Researcher: An arginine stands out on a target helix, beside a run of hydrophobic side chains. It belongs to a PAS domain-containing protein from Streptomycetaceae, and the binder is an antibody Fv.

The target sequence is MSHSLPGTATAPDPALQGWGAAVEWDLLRDTVQWSPAAYPLLARDPGLGPLTLDQLPAQLVPQDRPVLRRMVTEALVHGRPVEGVVRVDRGPGQSPVHCAGRARRGPDGQVVSLRLVLSPR

The starting design is VH: QVQLVQSGAEVKKPGSSVKVSCKASGGSLNSFPVHWVRQAPGQGLEYLGYIDLSKGTINYNEKFKGRVTITADKSTSTAYMELSSLRSEDTAVYYCARILYFEGLDLNEYWGQGTMVTVSS VL: DVVMTQSPLSLPVTLGQPASISCRSSQSLVDSEGESDLYWFQQRPGQSPRRLIYKASNRFSGVPDRFSGSGSGTDFTLKISRVEAEDVGVYYCMQSLQFPRTFGQGTKLEIK

In silico complex, binder last:
């Protein structure tokens, strides 16, 4: 039942603590970082670890995969900040998640990483 | 900045093999397919195939089936293309390219500098 | 394999004038999303190919406005509104709908 745990009371770091979650894909080093809050938002068991960018569309209702593709294209190809809502597939239902973010680029304009901030809608 | 650095030019005799390397400098090859393309002198581009380490897949253009082998070494971030039973028609510049593929779209890519392979008696 | 046919293969152009390159595929390139899976590449002398256009009509970042792509299905066109000296090179269309990816023969653009 309850474990008044404990770690749940830790005050969030303001830089990482918006009321959403952060996810980042480092496309040069081939690494993925998800804040702990991203896992429930994306219906992902934390014990399985984060998803790569390529794996992320499988978490969405099929109708919203083009929305994600458009956001990724705008960020990675055109260097624009992006914002949108995608519905995460929960089996018996779905949850809208707001995404906002941008790509980070190196000195020659090459994409280095993609970072999204997620929040419940 | 990320560069794909290819091995140096080679002169080969008909019937032998060549193995061209493609090393990612400042990054990794693990997240996205490495593609191989060639260009005979004065002619157009011809696609050879790709290796995708994240999915464990390799695909070859059927035209080269049995003669081309594409491999990669994660620990050195290096992809390889080997072409056997060389003929004079295989004289070409061989390119590797790393392409971000997302939901049916090539979003971002880098090309190696090319490796001239000359096949002559 | 999908055959890609470009015309012309040689395109001499006066500096500042427009250029137009045609690409035709042996099969429809329309994907499940209704977009045509056609790319245009530029290869300047002595350089690796670089991408210009994705999905028939969309410019990649850093590609000048004077380049535009059009067409759908099986017929595609790349236009350069005013050719500059730096545009000299070979232009390729490529389809990526079906494996293997296949390229047109290339169009060599030269300044008269």
């Amino acid at each position: 039942m309850s474990h008044s745990l404990p770690g749940t009371a830790t005050a969030p770091d303001p830089a990482l603590q918006g009321w959403g979650a952060a996810v980042e894909w480092d496309l040069l080093r081939d690494t993925v970082q998800w804040s702990p809050a991203a896992y429930p938002l994306l219906a992902r068991d934390p014990g399985l670890g984060p998803l790569t960018l390529d794996q992320l569309p499988a978490q969405l209702v099929p109708q919203d995969r083009p929305v994600l593709r458009r956001m990724v294209t705008e960020a990675l190809v055109h260097g624009r900040p992006v914002e949108g809502v995608v519905r995460v597939d929960r089996g018996p239902g779905q949850s809208p998640v707001h995404c906002a973010g941008r790509a980070r680029r190196g000195p020659d304009g090459q994409v280095v990483s993609l970072r999204l901030v997620l929040s419940p809608r | 900045q990320v560069q794909l650095v290819q091995s140096g030019a080679e002169v080969k005799k008909p019937g032998s093999s060549v193995k061209v390397s493609c090393k990612a400098s400042g990054g990794s090859l693990n997240s996205f397919p490495v593609h191989w393309v060639r260009q005979a002198p004065g002619q157009g581009l011809e696609y050879l195939g790709y290796i995708d380490l994240s999915k464990g897949t390799i695909n070859y253009n059927e035209k080269f089936k049995g003669r081309v082998t594409i491999t990669a070494d994660k620990s050195t971030s290096t992809a390889y293309m080997e072409l056997s039973s060389l003929r004079s028609e295989d004289t070409a510049v061989y390119y590797c390219a790393r392409i971000l593929y997302f939901e049916g779209l090539d979003l971002n890519e880098y090309w190696g500098q090319g490796t001239m392979v000359t096949v002559s008696s | 394999d999908v055959v890609m046919t470009q015309s012309p293969l040689s395109l001499p152009v006066t500096l500042g004038q427009p250029a137009s390159i045609s690409c035709r595929s042996s099969q429809s390139l329309v994907d499940s999303e209704g977009e045509s899976d056609l790319y245009w590449f530029q290869q300047r002398p002595g350089q690796s190919p670089r991408r210009l256009i994705y999905k028939a009509s969309n410019r990649f970042s850093g590609v000048p406005d004077r380049f535009s792509g059009s067409g759908s299905g099986t017929d595609f066109t790349l236009k350069i509104s005013r050719v500059e000296a730096e545009d000299v090179g070979v232009y390729y269309c490529m389809q990526s709908l079906q494996f293997p990816r296949t390229f047109g023969q290339g169009t060599k653009l030269e300044i008269k």

How do they meet?

Modeller: Every structure and binding effect here is computed, and none is measured. Numbering is sequential along each chain, with H: and L: marking the heavy and light chains and no prefix for the target. Your arginine, R69, forms a salt bridge with L:E35. H:F102 nestles among L53, D54, P57, L68, R69 and V72, while H:L107, L:Y54 and L:F60 gather around V77. CDR-H1 meets L27, L28 and D30.

Researcher: In CDR-H3, H:E103 lies against P57 and R69, and its backbone hydrogen-bonds to R69. What does H:E103Q do?

Modeller: It is predicted to be harmless, and the starting design stays the current lead. Glutamine keeps those contacts, reaches R65 and hydrogen-bonds to the backbones of R65 and R69, while H:V2 loses a backbone hydrogen bond to Q110. The negative charge seems dispensable here.

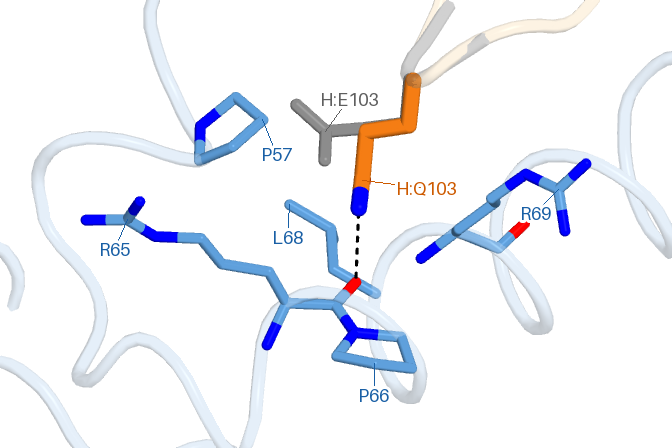
H:E103Q is shown near P57, R65, P66, L68 and R69, with the old side chain gray, the new one orange and target residues blue. Here and below, any dashes link polar atoms that lie close in one sampled model; the description keeps to bonds found in a majority of the models.

Researcher: L:F60, in CDR-L2, rests on V77. How does L:F60L fare?

Modeller: The design ranks about level, so phenylalanine stays. Leucine only grazes V77, and the hydrogen bonds from H:V2 to Q110, H:S28 to L28 and H:R98 to L27 disappear. The ring's contact probably contributes little.

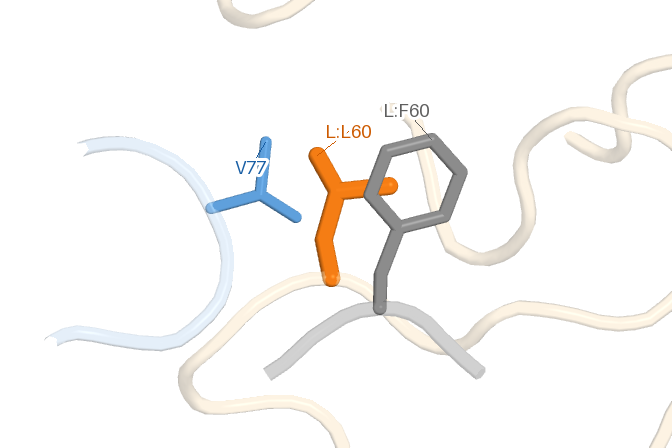
L:F60L is shown beside V77.

Researcher: H:G27, in CDR-H1, just brushes L28. What about H:G27Y?

Modeller: That swap is predicted to be harmful and is dropped. The complex has no reliable pose, so contacts cannot explain the result. The loop may need glycine's backbone freedom, or may lack room for a ring.

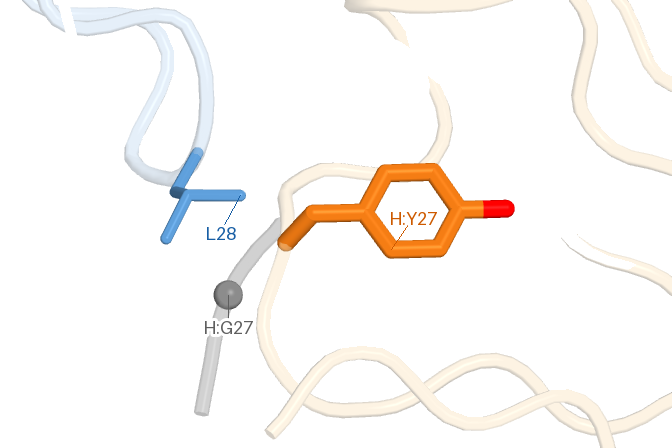
H:G27Y is shown with L28.

Researcher: H:N108, in CDR-H3, makes only glancing contact with V111. And with H:N108H?

Modeller: This design ranks higher and becomes the current lead. Histidine settles against V111, although L:Y54 loses its packing against H78. The ring plausibly offers valine a broader surface than the small amide does.

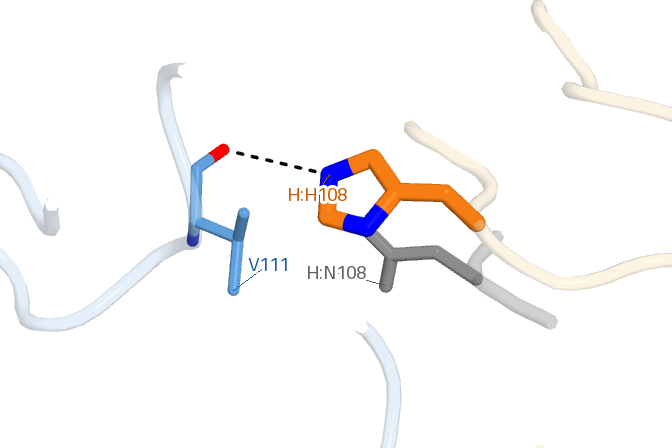
H:N108H is shown next to V111.

Researcher: L:E33, in CDR-L1, has no lasting contact with the target. What comes of L:E33D?

Modeller: The ranking hardly moves, and the swap is not kept. Aspartate forms a salt bridge with R69, while H:E103 gains contact with R65 and H:L107 with V72. Since R69 already pairs with L:E35, a second acid may add little.

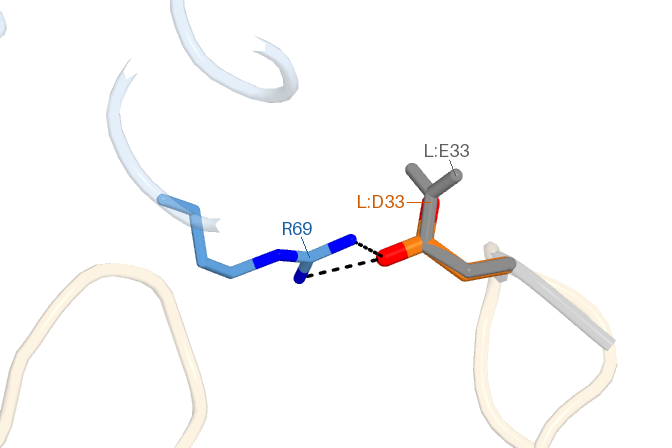
L:E33D is shown near R69, with the old binder laid onto the new pose.

Researcher: H:E109, in CDR-H3, also lacks a steady partner on the target. How does H:E109D rank?

Modeller: Far higher, making this the current lead. Aspartate has no steady partner either, so direct contacts do not explain the gain. Elsewhere, H:V2 meets R29, H:S28 hydrogen-bonds to the backbone of D30, and the H:L29 backbone bonds to D30, while L:S61 loses a hydrogen bond to the V77 backbone. Perhaps the shorter side chain adjusts the base of CDR-H3 and lets CDR-H1 sit better.

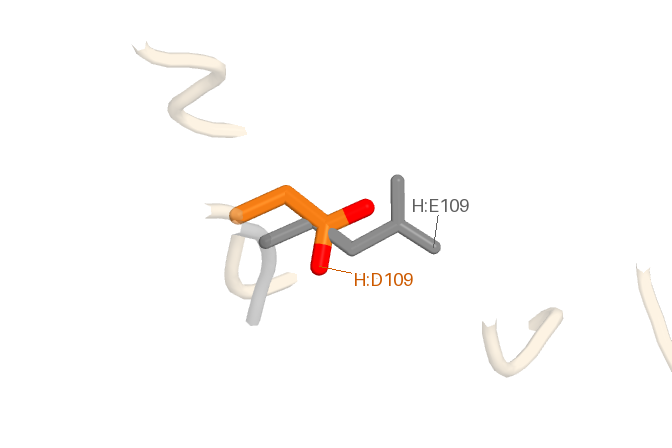
H:E109D is shown with no target residue close enough to draw.

Researcher: In the current lead, H:R98 of CDR-H3 forms a salt bridge with D30. What happens with H:R98K?

Modeller: It is predicted to be harmless, but is not carried forward. Lysine preserves the bridge, suggesting that either positive side chain serves. H:S31 shifts its packing from T52 to D30, and the recent contacts of H:V2 with R29 and H:S28 with the D30 backbone are lost.

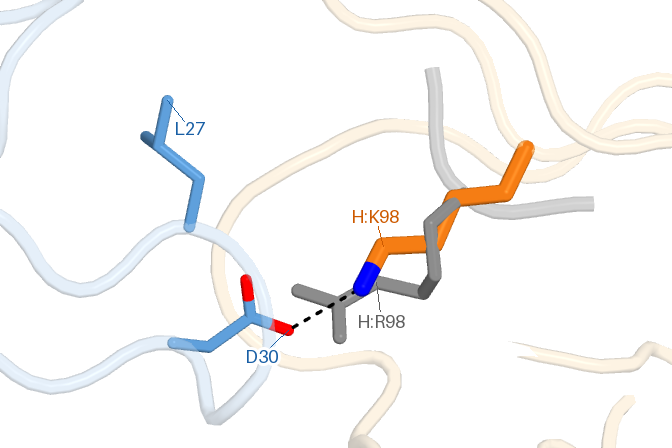
H:R98K is shown with L27 and D30.

Researcher: H:L107, in the same loop, lies across V72, T73 and V77. What is the effect of H:L107G?

Modeller: The design ranks far lower, so leucine stays. The variant cannot be placed on the target with confidence. Removing the side chain likely uncovers the helix's hydrophobic patch, and glycine may also loosen the loop.

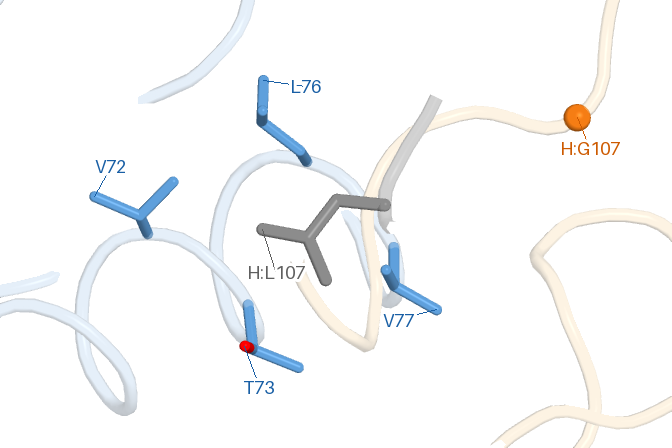
H:L107G is shown by V72, T73, L76 and V77, with the variant laid onto the earlier design's pose.

Researcher: With H:D109 in place, L:E33 lightly touches R69. How does L:E33D do in this setting?

Modeller: Again it ranks about the same and is left out. The salt bridge to R69 appears, while L:Y54 loses contact with T73. Both backgrounds suggest that extra pairing with this arginine earns little.

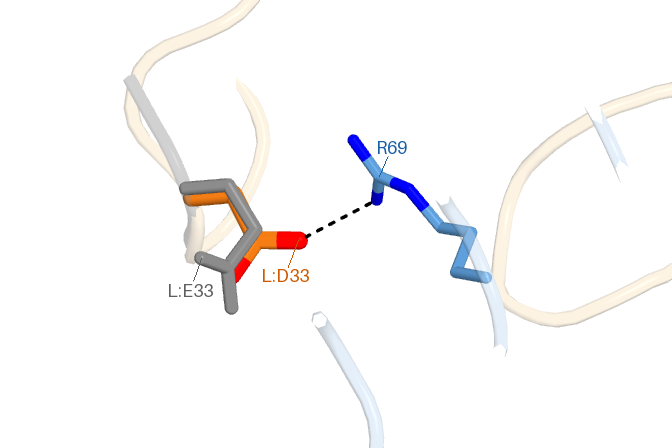
L:E33D is shown beside R69.

Researcher: H:S31, in CDR-H1, touches T52 and hydrogen-bonds to D30 through both backbone and side chain. What about H:S31Y?

Modeller: The prediction is neutral, so serine remains. Tyrosine keeps the backbone bond and spreads over D30, T31, V32 and T52, and H:F32 and H:R98 gain contacts with D30. H:D52 also escapes the like charge of D54. However, serine's side-chain bond goes, as do the contacts of H:E103 with R65 and H:L107 with V72. The gains and losses may cancel.

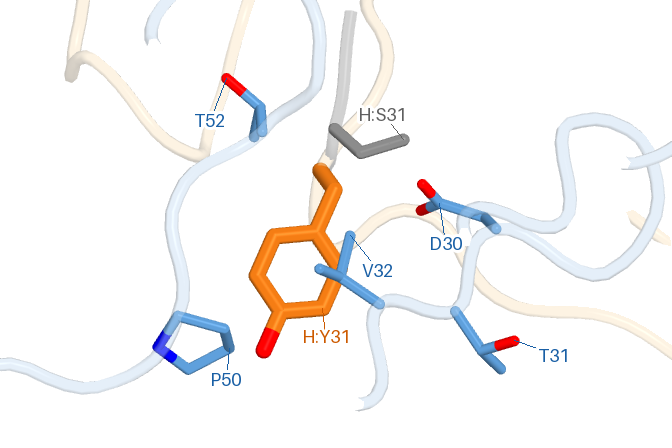
H:S31Y is shown among D30, T31, V32, P50 and T52.

Researcher: Returning to L:F60 and its contact with V77, what does L:F60Y do?

Modeller: It is predicted to be harmless, leaving the current lead unchanged. Tyrosine only skims V77, and L:Y54 loses its packing against T73. As with leucine, close contact from this position appears optional.

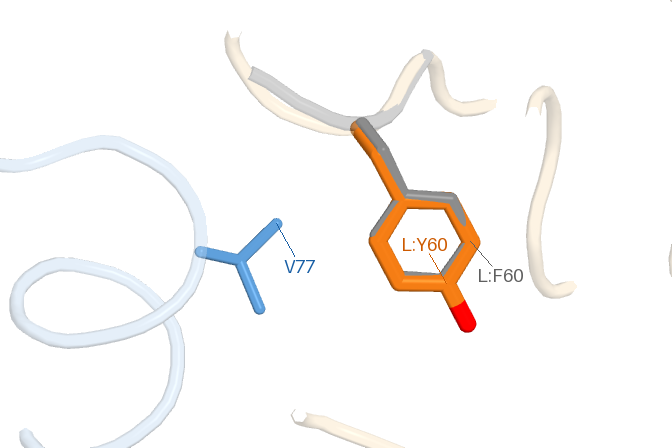
L:F60Y is shown with V77.

Researcher: Its neighbour L:R59 sits at the fringe of V77 and H78. And L:R59K?

Modeller: The two designs rank alike, and arginine is retained. Lysine makes the same faint contacts, which fits a charge-preserving swap at the rim of the interface.

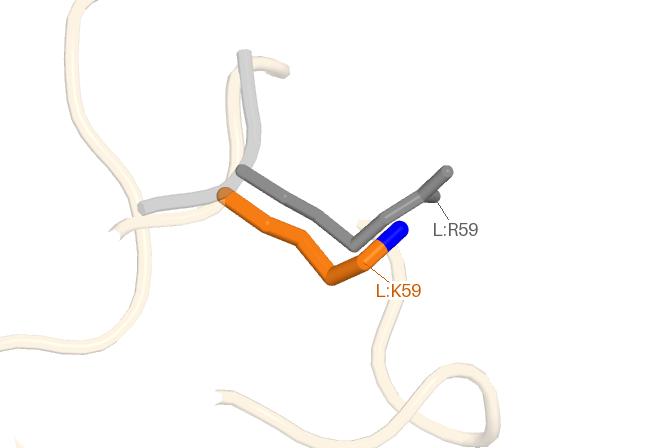
L:R59K is shown with no target residue near enough to draw.

Researcher: L:E35, in CDR-L1, has that salt bridge with R69. How does L:E35M compare?

Modeller: It ranks level with the current lead and is not adopted. Methionine finds no steady contact, but L:E33 now bridges to R69. The neighbouring acid probably covers the loss.

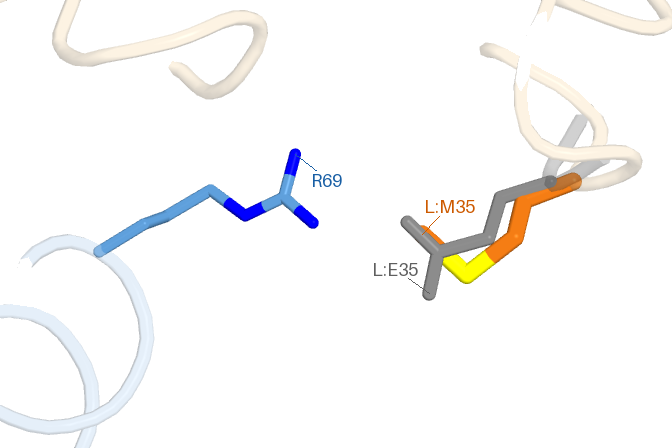
L:E35M is shown near R69.

Researcher: H:Y101, in CDR-H3, scarcely reaches D54. What follows from H:Y101N?

Modeller: The swap is predicted to be helpful and joins the current lead. Asparagine is just as marginal against D54, and H:V2 loses contact with R29, so the contacts offer no explanation. A small polar residue may suit the loop better than a ring that does little at the interface.

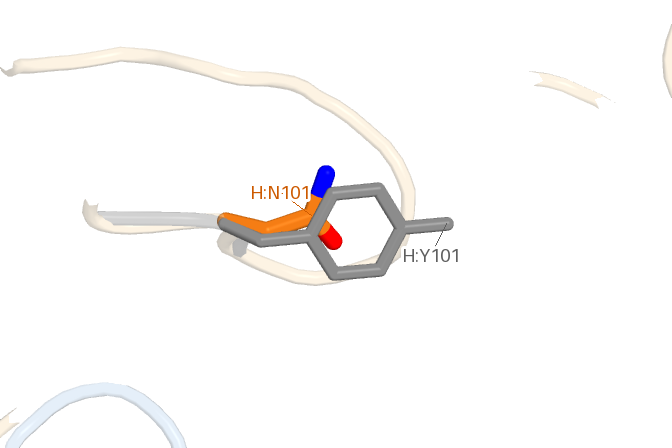
H:Y101N is shown without target residues, none being close enough to draw.

Researcher: Which design is best overall?

Modeller: The one carrying H:Y101N/N108H/E109D, which ranks far higher than the start and has a confidently predicted interface. In this model, H:H108 rests against L27 rather than V111.

Its sequence is VH: QVQLVQSGAEVKKPGSSVKVSCKASGGSLNSFPVHWVRQAPGQGLEYLGYIDLSKGTINYNEKFKGRVTITADKSTSTAYMELSSLRSEDTAVYYCARILNFEGLDLHDYWGQGTMVTVSS VL: DVVMTQSPLSLPVTLGQPASISCRSSQSLVDSEGESDLYWFQQRPGQSPRRLIYKASNRFSGVPDRFSGSGSGTDFTLKISRVEAEDVGVYYCMQSLQFPRTFGQGTKLEIK

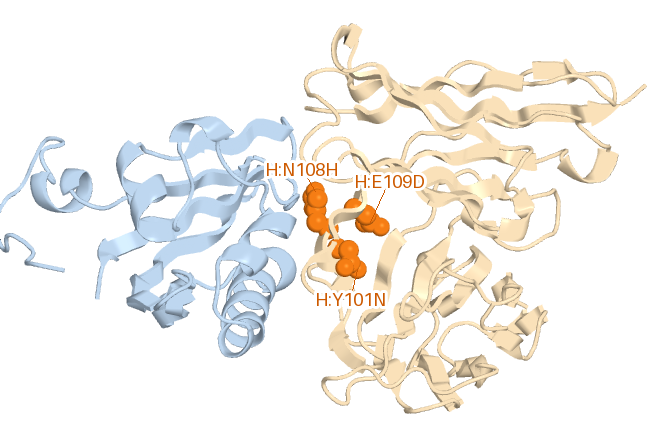
The whole final complex is shown with the target pale blue, the binder pale orange and the side chains that differ from the start as orange spheres.

Researcher: What does this target want from a binder?

Modeller: The predictions favor hydrophobic side chains against its helices: leucine at H:107 over V72, T73, L76 and V77, and probably the aromatic H:F102, though that rests on contacts alone. They also favor polar partners around D30, with hydrogen bonds from CDR-H1 and arginine or lysine at H:98. H:K55 pairs with D54, and one CDR-L1 acid appears sufficient for R69.

Around those anchors, the predictions favor asparagine at H:101, histidine at H:108 and especially aspartate at H:109, all CDR-H3 positions with modest or no direct contact. They argue against stripping H:L107 to glycine or replacing H:G27 with tyrosine. Added contacts alone, as with L:E33D or H:S31Y, do not ensure stronger predicted binding.